Designing a minibinder against an AcrR family transcriptional regulator from Saccharopolyspora

Target sequence: MTEVDPLFPERGPRLPPGPRTEGAWDHHRRKLRIGAVRAVAANGYDGAKVADIVREAQVSRRTFYEHFADKQECFLDAYEAATSKLVDAISEAVRDQPYGQHRMLTGMDVYLRVVLDDPELARVLLVEIVRVGQEGMRRRRDAYRQWAEMLARNSADAEFTAAQWQSLLASVNERVLVAIEDEALGDLPELRRQILDLLDAVLNARRASSPHPTA

Starting binder sequence: MEEKTAEEVYKELEEEIENPQQKRILKGLKEDAEQDKKYDGLSDEEYDEALGNALKLFVIMLEIEEAAEE

In silico complex, binder last:
């Protein structure tokens, strides 16, 4: 069992227990966020309709319009919630780790396990968000920056600039994105290992000029 | 120091890479850096650094993949 709670629980009428003070409004909004992710993952952003979202969320269309004006507002809200939960999951996983390489590796590993455990979410976070247009592209860039900043805060290597962390995360995300687009999800466990090797190599590259021969 | 620009490095890699998936990754990294320059207002130097870092990581990843095949 991973130490990371799923960002979006598996399908079903029951969700993990929320805060004891969660009211119907917050409960319905959470269901709508999950429904939006699932509807968009299944149909693509352009193909998903409000009807698909409310069906996945198991709420009424009236409830949808009490929270959101349209599909775009709902999906972007779900995107920000997913991004925030990812940051929280990484922060929780690294809390007791020593600063430096261990935190960076753990943080990246948590990110990659979310992708492996929830391909629908990964497709939304990396692929479908750009179908919203300029606002979607801006949101993904902001999310990438937010994730890179969180990883940087959890590293003892102060010699990496924010731009360098952003470039590292972009390199990782592009590989994951291509794997998802090619429907090569069976390759993700190996990709995870290779990305963690990349991160480890980057942390040690300051002492090495080139790869050492292995044979 | 020899100052090959990141754009020059990109072109060399693009010509050398035969694997279609690796070409798509390479192109995506360039496009990501270009969008950052446009929307974040990066100077030419900041853009060169960002793309250069991404290309350096790309090369390291290729080396890791080659080592795994041995």
């Amino acid at each position: 069992m991973t130490e990371v709670d799923p960002l979006f629980p598996e399908r079903g009428p029951r969700l993990p227990p929320g805060p004891r003070t969660e009211g119907a409004w917050d409960h319905h909004r959470r269901k709508l966020r999950i429904g939006a992710v699932r509807a968009v993952a299944a149909n693509g952003y352009d193909g998903a309709k409000v009807a698909d979202i409310v069906r996945e969320a198991q709420v009424s269309r009236r409830t949808f319009y009490e929270h959101f004006a349209d599909k775009q507002e709902c999906f972007l809200d779900a995107y920000e919630a997913a991004t925030s939960k990812l940051v929280d999951a990484i922060s929780e996983a690294v809390r007791d780790q020593p600063y430096g390489q261990h935190r960076m590796l753990t943080g990246m590993d948590v990110y990659l396990r979310v992708v492996l455990d929830d391909p629908e979410l990964a497709r939304v976070l990396l692929v479908e968000i750009v179908r919203v247009g300029q606002e979607g592209m801006r949101r993904r860039r902001d999310a990438y920056r937010q994730w890179a900043e969180m990883l940087a805060r959890n590293s003892a290597d102060a010699e990496f600039t924010a731009a360098q962390w952003q470039s590292l995360l972009a390199s990782v995300n592009e590989r994951v994105l291509v794997a998802i687009e090619d429907e090569a999800l069976g390759d993700l466990p190996e990709l995870r290992r290779q990305i963690l090797d990349l991160l480890d190599a980057v942390l040690n590259a300051r002492r090495a000029s080139s790869p050492h021969p292995t044979a | 120091m020899e100052e090959k620009t990141a754009e020059e490095v990109y072109k060399e890699l693009e010509e050398e890479i035969e694997n279609p998936q690796q070409k798509r990754i390479l192109k995506g990294l360039k496009e990501d850096a270009e969008q950052d320059k446009k929307y974040d207002g990066l100077s030419d130097e900041e853009y060169d650094e960002a793309l250069g870092n991404a290309l350096k990581l790309f090369v390291i990843m290729l080396e890791i993949e080659e080592a795994a095949e041995e």

All structures and binding effects described here come from computational prediction rather than measurement.

1. D32Y with A68E is expected to improve binding greatly over the starting design. On binder helix 2, Asp32 only grazes target Tyr144 and Ala170, whereas Tyr32 rests against both and hydrogen-bonds to Gln166. On helix 3, Glu68 adds a salt bridge to target Arg193 and a hydrogen bond to Gln194, despite the like charges of nearby Glu190 and Asp197. Either mutation could be responsible, and this candidate becomes the current lead.

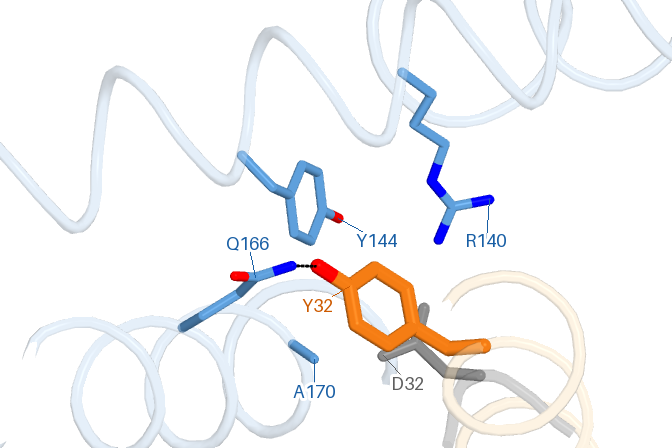
D32Y beside target Arg140, Tyr144, Gln166 and Ala170, with the old side chain gray, the new one orange and target residues blue. These views use one predicted model apiece and draw its polar contacts as dashes; the description keeps to bonds found in a majority of the models.

2. Y39H with L57V, binding outlook: likely negative. On binder helix 2, Tyr39 lies against target Gln134, while His39 merely brushes Arg141. On helix 3, Val57 keeps leucine's contacts with target Leu168 and Ser171 and adds Leu198. Both side chains shrink, so less surface may be buried. The lead is unchanged.

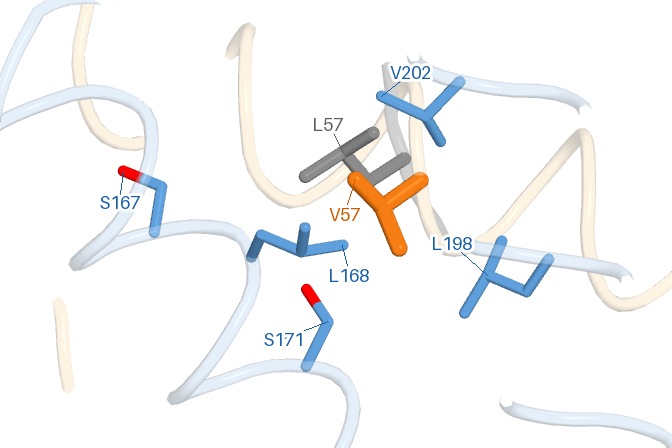
L57V with target Ser167, Leu168, Ser171, Leu198 and Val202.

3. The candidate carrying Q35N and F58Y is built from the current lead, and is predicted to be much the weaker binder. In the lead, binder Gln35 leans on target Met137 and Phe58 sits at the edge of Arg175. The candidate cannot be placed reliably on the target, so there are no new contacts to explain the loss. Both mutations are dropped.

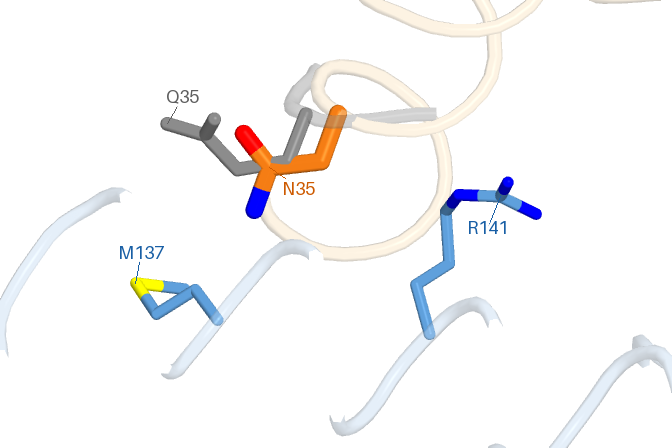
Q35N near target Met137 and Arg141.

4. The predicted effect of N53Q with M61S on binding is negative. Binder Gln53 makes fuller contact with target Gln164 than asparagine does. Met61, on helix 3, lies across target Arg175, Gln194 and Leu198; Ser61 hydrogen-bonds to Arg175 and still meets Leu198, but loses Gln194. A hydrogen bond may be poor compensation for methionine's nonpolar bulk. The lead stands.

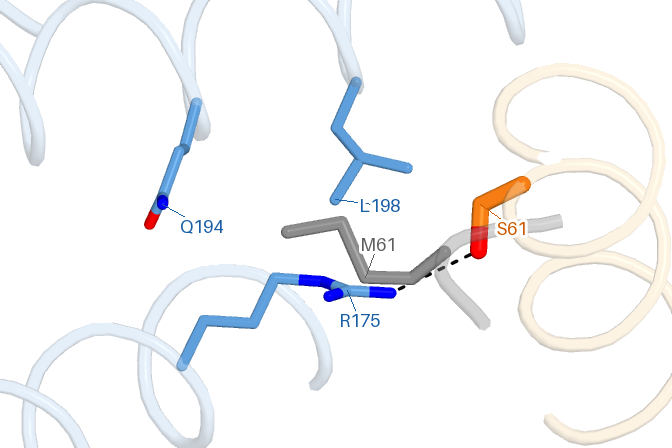
M61S with target Arg175, Gln194 and Leu198.

5. D36Y with Y39S is a large predicted loss for binding. Binder Asp36 scarcely reaches target Gln166, and Tyr36 settles against Arg141 instead. Ser39 hydrogen-bonds to that same arginine but gives up tyrosine's contact with Gln134. Losing the ring at 39, or an acid near the target's arginines, could outweigh these new contacts. Neither mutation is kept.

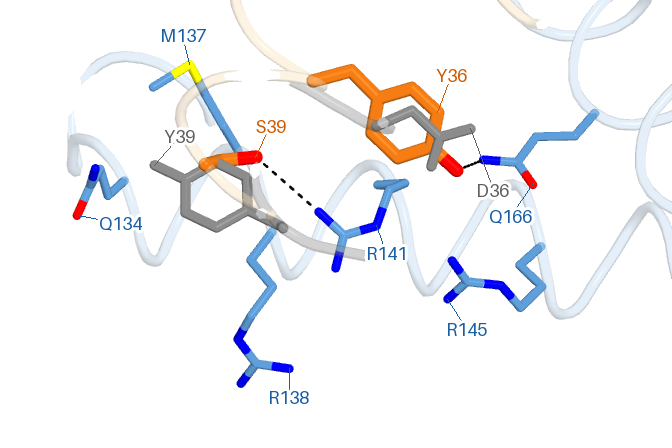
D36Y and Y39S among target Gln134, Met137, Arg138, Arg141, Arg145 and Gln166.

6. D40E with I64A is expected to weaken binding. Binder Glu40 preserves aspartate's salt bridges to target Arg141 and Arg145. Ile64 fits against target Asp197 and Leu198, but Ala64 hardly reaches Leu198; binder Ile60 also shifts from Leu198 to Val202, and Met61 loses Gln194. Loosened helix 3 packing is the likelier cause, and the lead stays.

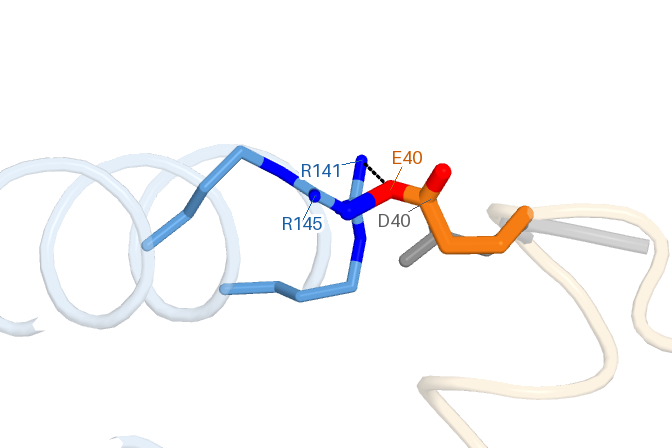
D40E facing target Arg141 and Arg145.

7. Q21Y with L57F, binding outlook: likely positive. Binder Tyr21 retains contact with target Val178 but forfeits glutamine's hydrogen bond to Asp182, while neighboring Gln22 gains one to Arg175. Leu57 touches target Leu168 and Ser171; Phe57 spreads across Phe160, Ser167, Leu168 and Val202. The ring plausibly fills this mostly hydrophobic patch better, though its contribution is not isolated. This candidate becomes the current lead.

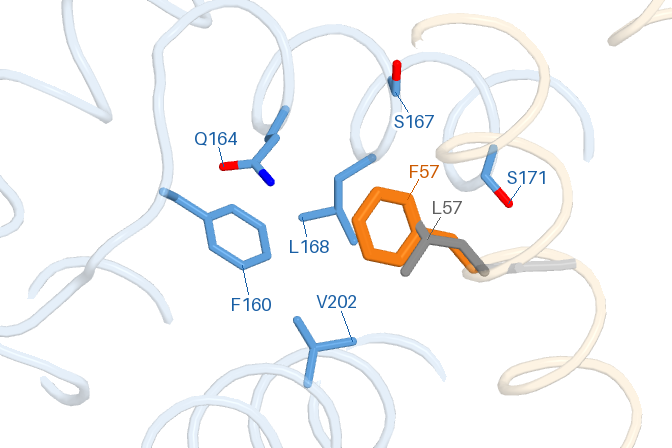
L57F with target Phe160, Gln164, Ser167, Leu168, Ser171 and Val202.

8. The candidate carrying Y32H and D36E, built from the current lead, is predicted to bind about as well as that lead. Binder His32 still covers target Tyr144 and Ala170, without the hydrogen bond to Gln166. Glu36 trades aspartate's contact with target Arg141 for a faint one with Gln166, and binder Tyr39 loses Arg138. Ring packing at 32 may therefore matter more than the hydrogen bond. The lead is retained.

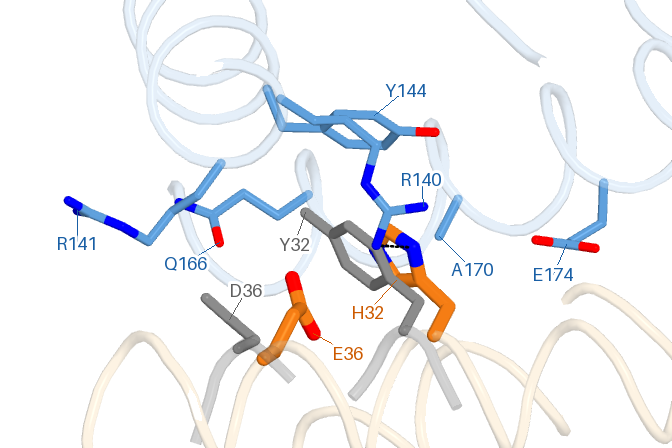
Y32H and D36E with target Arg140, Arg141, Tyr144, Gln166, Ala170 and Glu174.

9. The computed effect of Y39T with F57T on binding is negative. Binder Thr39 keeps target Arg138 but loses Gln134. Thr57 holds only Leu168, releasing Phe160, Ser167 and Val202. Binder Tyr32 and Gln35 pick up target Arg140, but this apparently cannot offset exchanging aromatic rings for small polar groups. Both mutations are discarded.

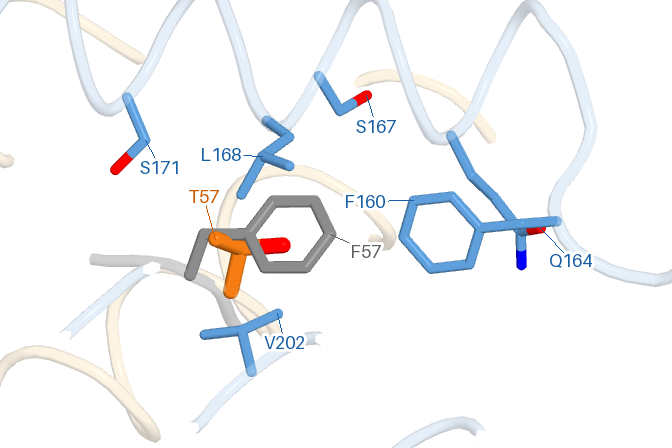
F57T with target Phe160, Gln164, Ser167, Leu168, Ser171 and Val202.

10. Y32D with Y39D is predicted to be a major loss for binding. Binder Asp32 and Asp39 form salt bridges with target Arg140 and Arg141, respectively. However, the tyrosines' contacts disappear, and Asp32 sits near the like charge of target Glu174. Charge pairing seems unable to replace the surface the rings cover. The lead is unchanged.

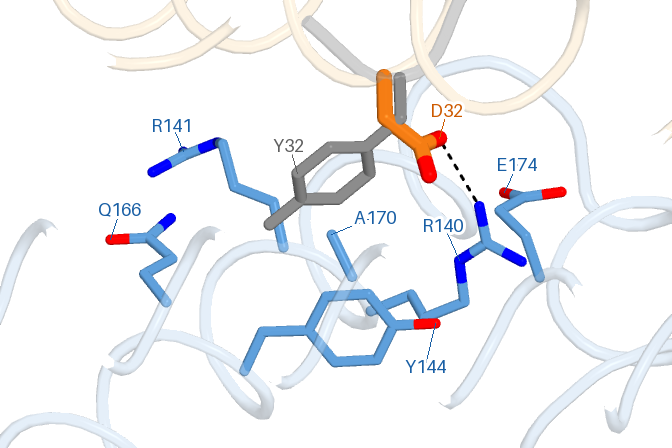
Y32D with target Arg140, Arg141, Tyr144, Gln166, Ala170 and Glu174.

11. A50T with M61R is expected to weaken binding sharply. Binder Thr50 keeps alanine's backbone hydrogen bond to target Ser167. Arg61 retains most of methionine's contacts and hydrogen-bonds to the backbone of target Gln194, but loses Ile195. A positive charge beside target Leu198 and Arg175 is probably unfavorable, which would fit the poor showing of polar Ser61. Neither mutation is carried forward.

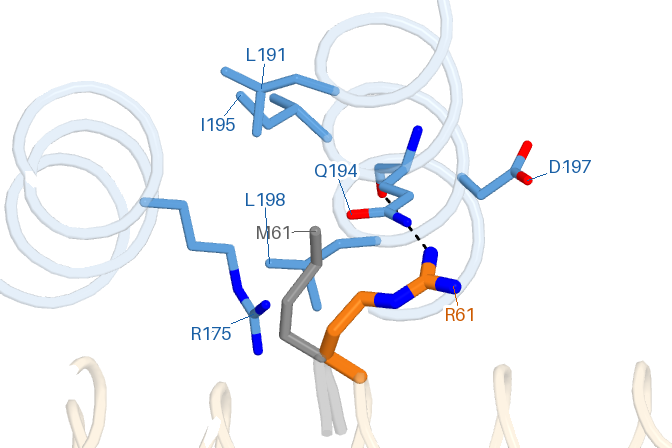
M61R among target Arg175, Leu191, Gln194, Ile195, Asp197 and Leu198.

12. R24Y with Q35R, binding outlook: likely strongly negative. In the lead, binder Arg24 lies against target Val178 and forms salt bridges with Glu181 and Asp182, while Gln35 meets Met137. Tyrosine cannot supply that charge pairing, and Arg35 adds positive charge near target Arg140. These explanations are tentative because the candidate has no dependable modelled placement. The lead stands.

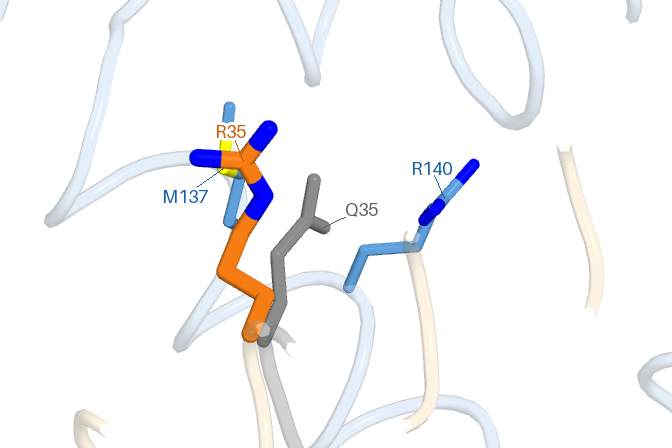
Q35R near target Met137 and Arg140, with the candidate laid onto the earlier design's pose.

13. The candidate carrying A50V and E65I is built from the current lead and is the weaker binder in prediction. Binder Val50 preserves the backbone hydrogen bond to target Ser167. Ile65 touches target Gln194 but surrenders glutamate's salt bridge to Arg175, and binder Met61 loses Gln194 and Ile195. Binder Tyr21 replaces Gln22 as a hydrogen-bond partner for Arg175, perhaps a poor substitute for an opposite charge. The lead stays.

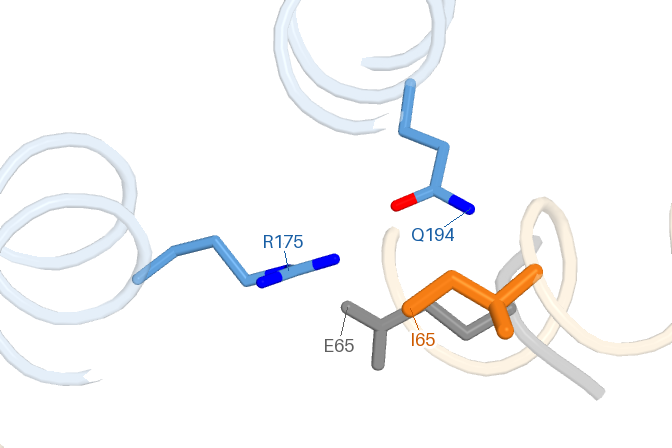
E65I beside target Arg175 and Gln194.

14. The predicted effect of Y21F with L29E on binding is strongly negative. In the lead, binder Tyr21 contacts target Val178, and Leu29 nestles against Ala170, Ser171 and Glu174. The candidate's position on the target is too uncertain to read contacts from, but repulsion between Glu29 and target Glu174 is a reasonable suspect. Both mutations are dropped.

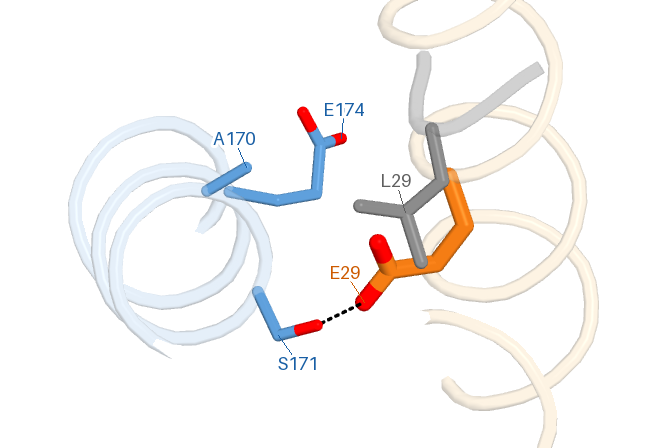
L29E near target Ala170, Ser171 and Glu174.

15. L29H with A54L is a predicted gain for binding. Binder His29 stays against target Ser171 and Glu174 and adds a hydrogen bond to Ser171, without glutamate's negative charge. Ala54 only skims target Ser167 and Ser171, whereas Leu54 presses against both and covers Ala170, which residue 29 vacates. The mutations may complement each other, despite binder Ala50 losing its hydrogen bond to Ser167. This candidate becomes the current lead.

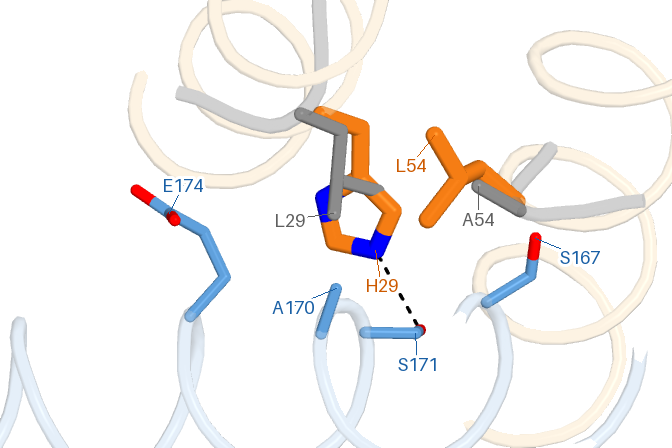
L29H and A54L with target Ser167, Ala170, Ser171 and Glu174.

16. L54W with F58Y is expected to weaken binding substantially. Binder Trp54 reaches the same target residues as leucine, but neighboring His29 loses its hold on Ser171, suggesting crowding. Tyr58 lacks the backbone hydrogen bond that Phe58 makes to target Arg175. F58Y also appears in candidate 3, so it is suspect too, though never tested alone. The lead is retained.

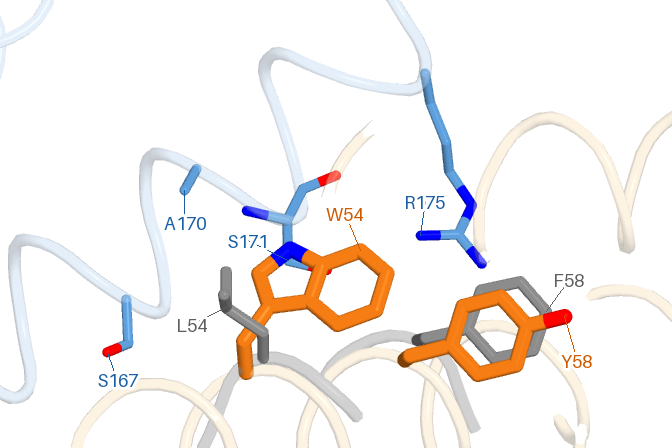
L54W and F58Y with target Ser167, Ala170, Ser171 and Arg175.

17. I25E with I64Q, binding outlook: likely strongly negative. Binder Glu25 gains a salt bridge to target Arg175 but loses isoleucine's contact with Val178. Gln64 hydrogen-bonds to the backbone of target Asp197 but leaves Gln194 and Leu198. Binder Gln22 and His29 also lose their hydrogen bonds. Polar groups again seem to be poor replacements for hydrophobic packing, and neither mutation is kept.

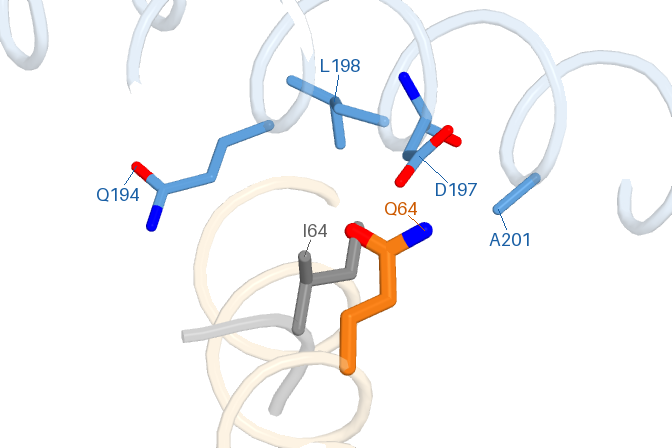
I64Q with target Gln194, Asp197, Leu198 and Ala201.

The best design overall is candidate 15, which carries Q21Y, L29H, D32Y, A54L, L57F and A68E. It has a confidently modelled interface and is predicted to bind far better than the starting design.

Final binder sequence: MEEKTAEEVYKELEEEIENPYQKRILKGHKEYAEQDKKYDGLSDEEYDEALGNLLKFFVIMLEIEEAEEE

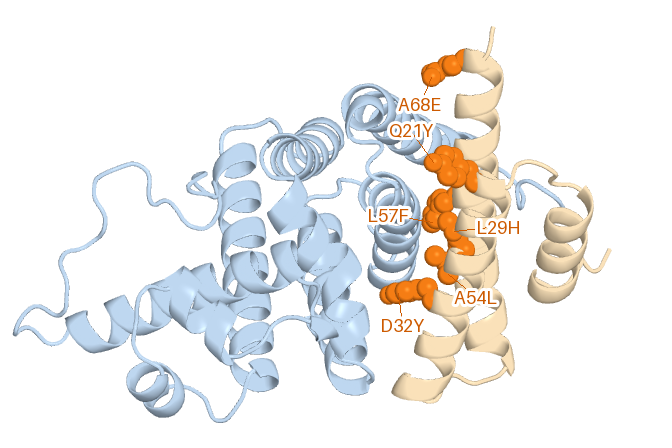
The final complex, with the target pale blue, the binder pale orange and side chains that differ from the start shown as orange spheres.

What does this target want from a binder? Mutations come in pairs here, so preferences at single positions are inferences. On binder helix 3, the predictions favor substantial nonpolar side chains: Leu54 over target Ser167, Ala170 and Ser171, Phe57 against Leu168 and Val202, and Ile60, Met61 and Ile64 around Leu198. On helix 2, they favor Ile25 against target Val178, His29 beside Ser171, a tyrosine or histidine ring at 32 over Tyr144 and Ala170, and Tyr39 against Gln134.

Complementary charges accompany this packing in the favored design: binder Arg24 pairs with target Glu181 and Asp182, Asp36 with Arg141, Asp40 with Arg141 and Arg145, Glu65 with Arg175, and Glu68 with Arg193.

The predictions argue against shrinking residues 39, 57, 61 or 64, placing acids at 25, 29 or 32, or putting arginine at 61. Replacing Gln35 or Phe58, or enlarging Leu54 to tryptophan, also looks risky. Above all, they disfavor trading a well-fitted nonpolar or aromatic side chain for a new hydrogen bond or salt bridge at the cost of its packing.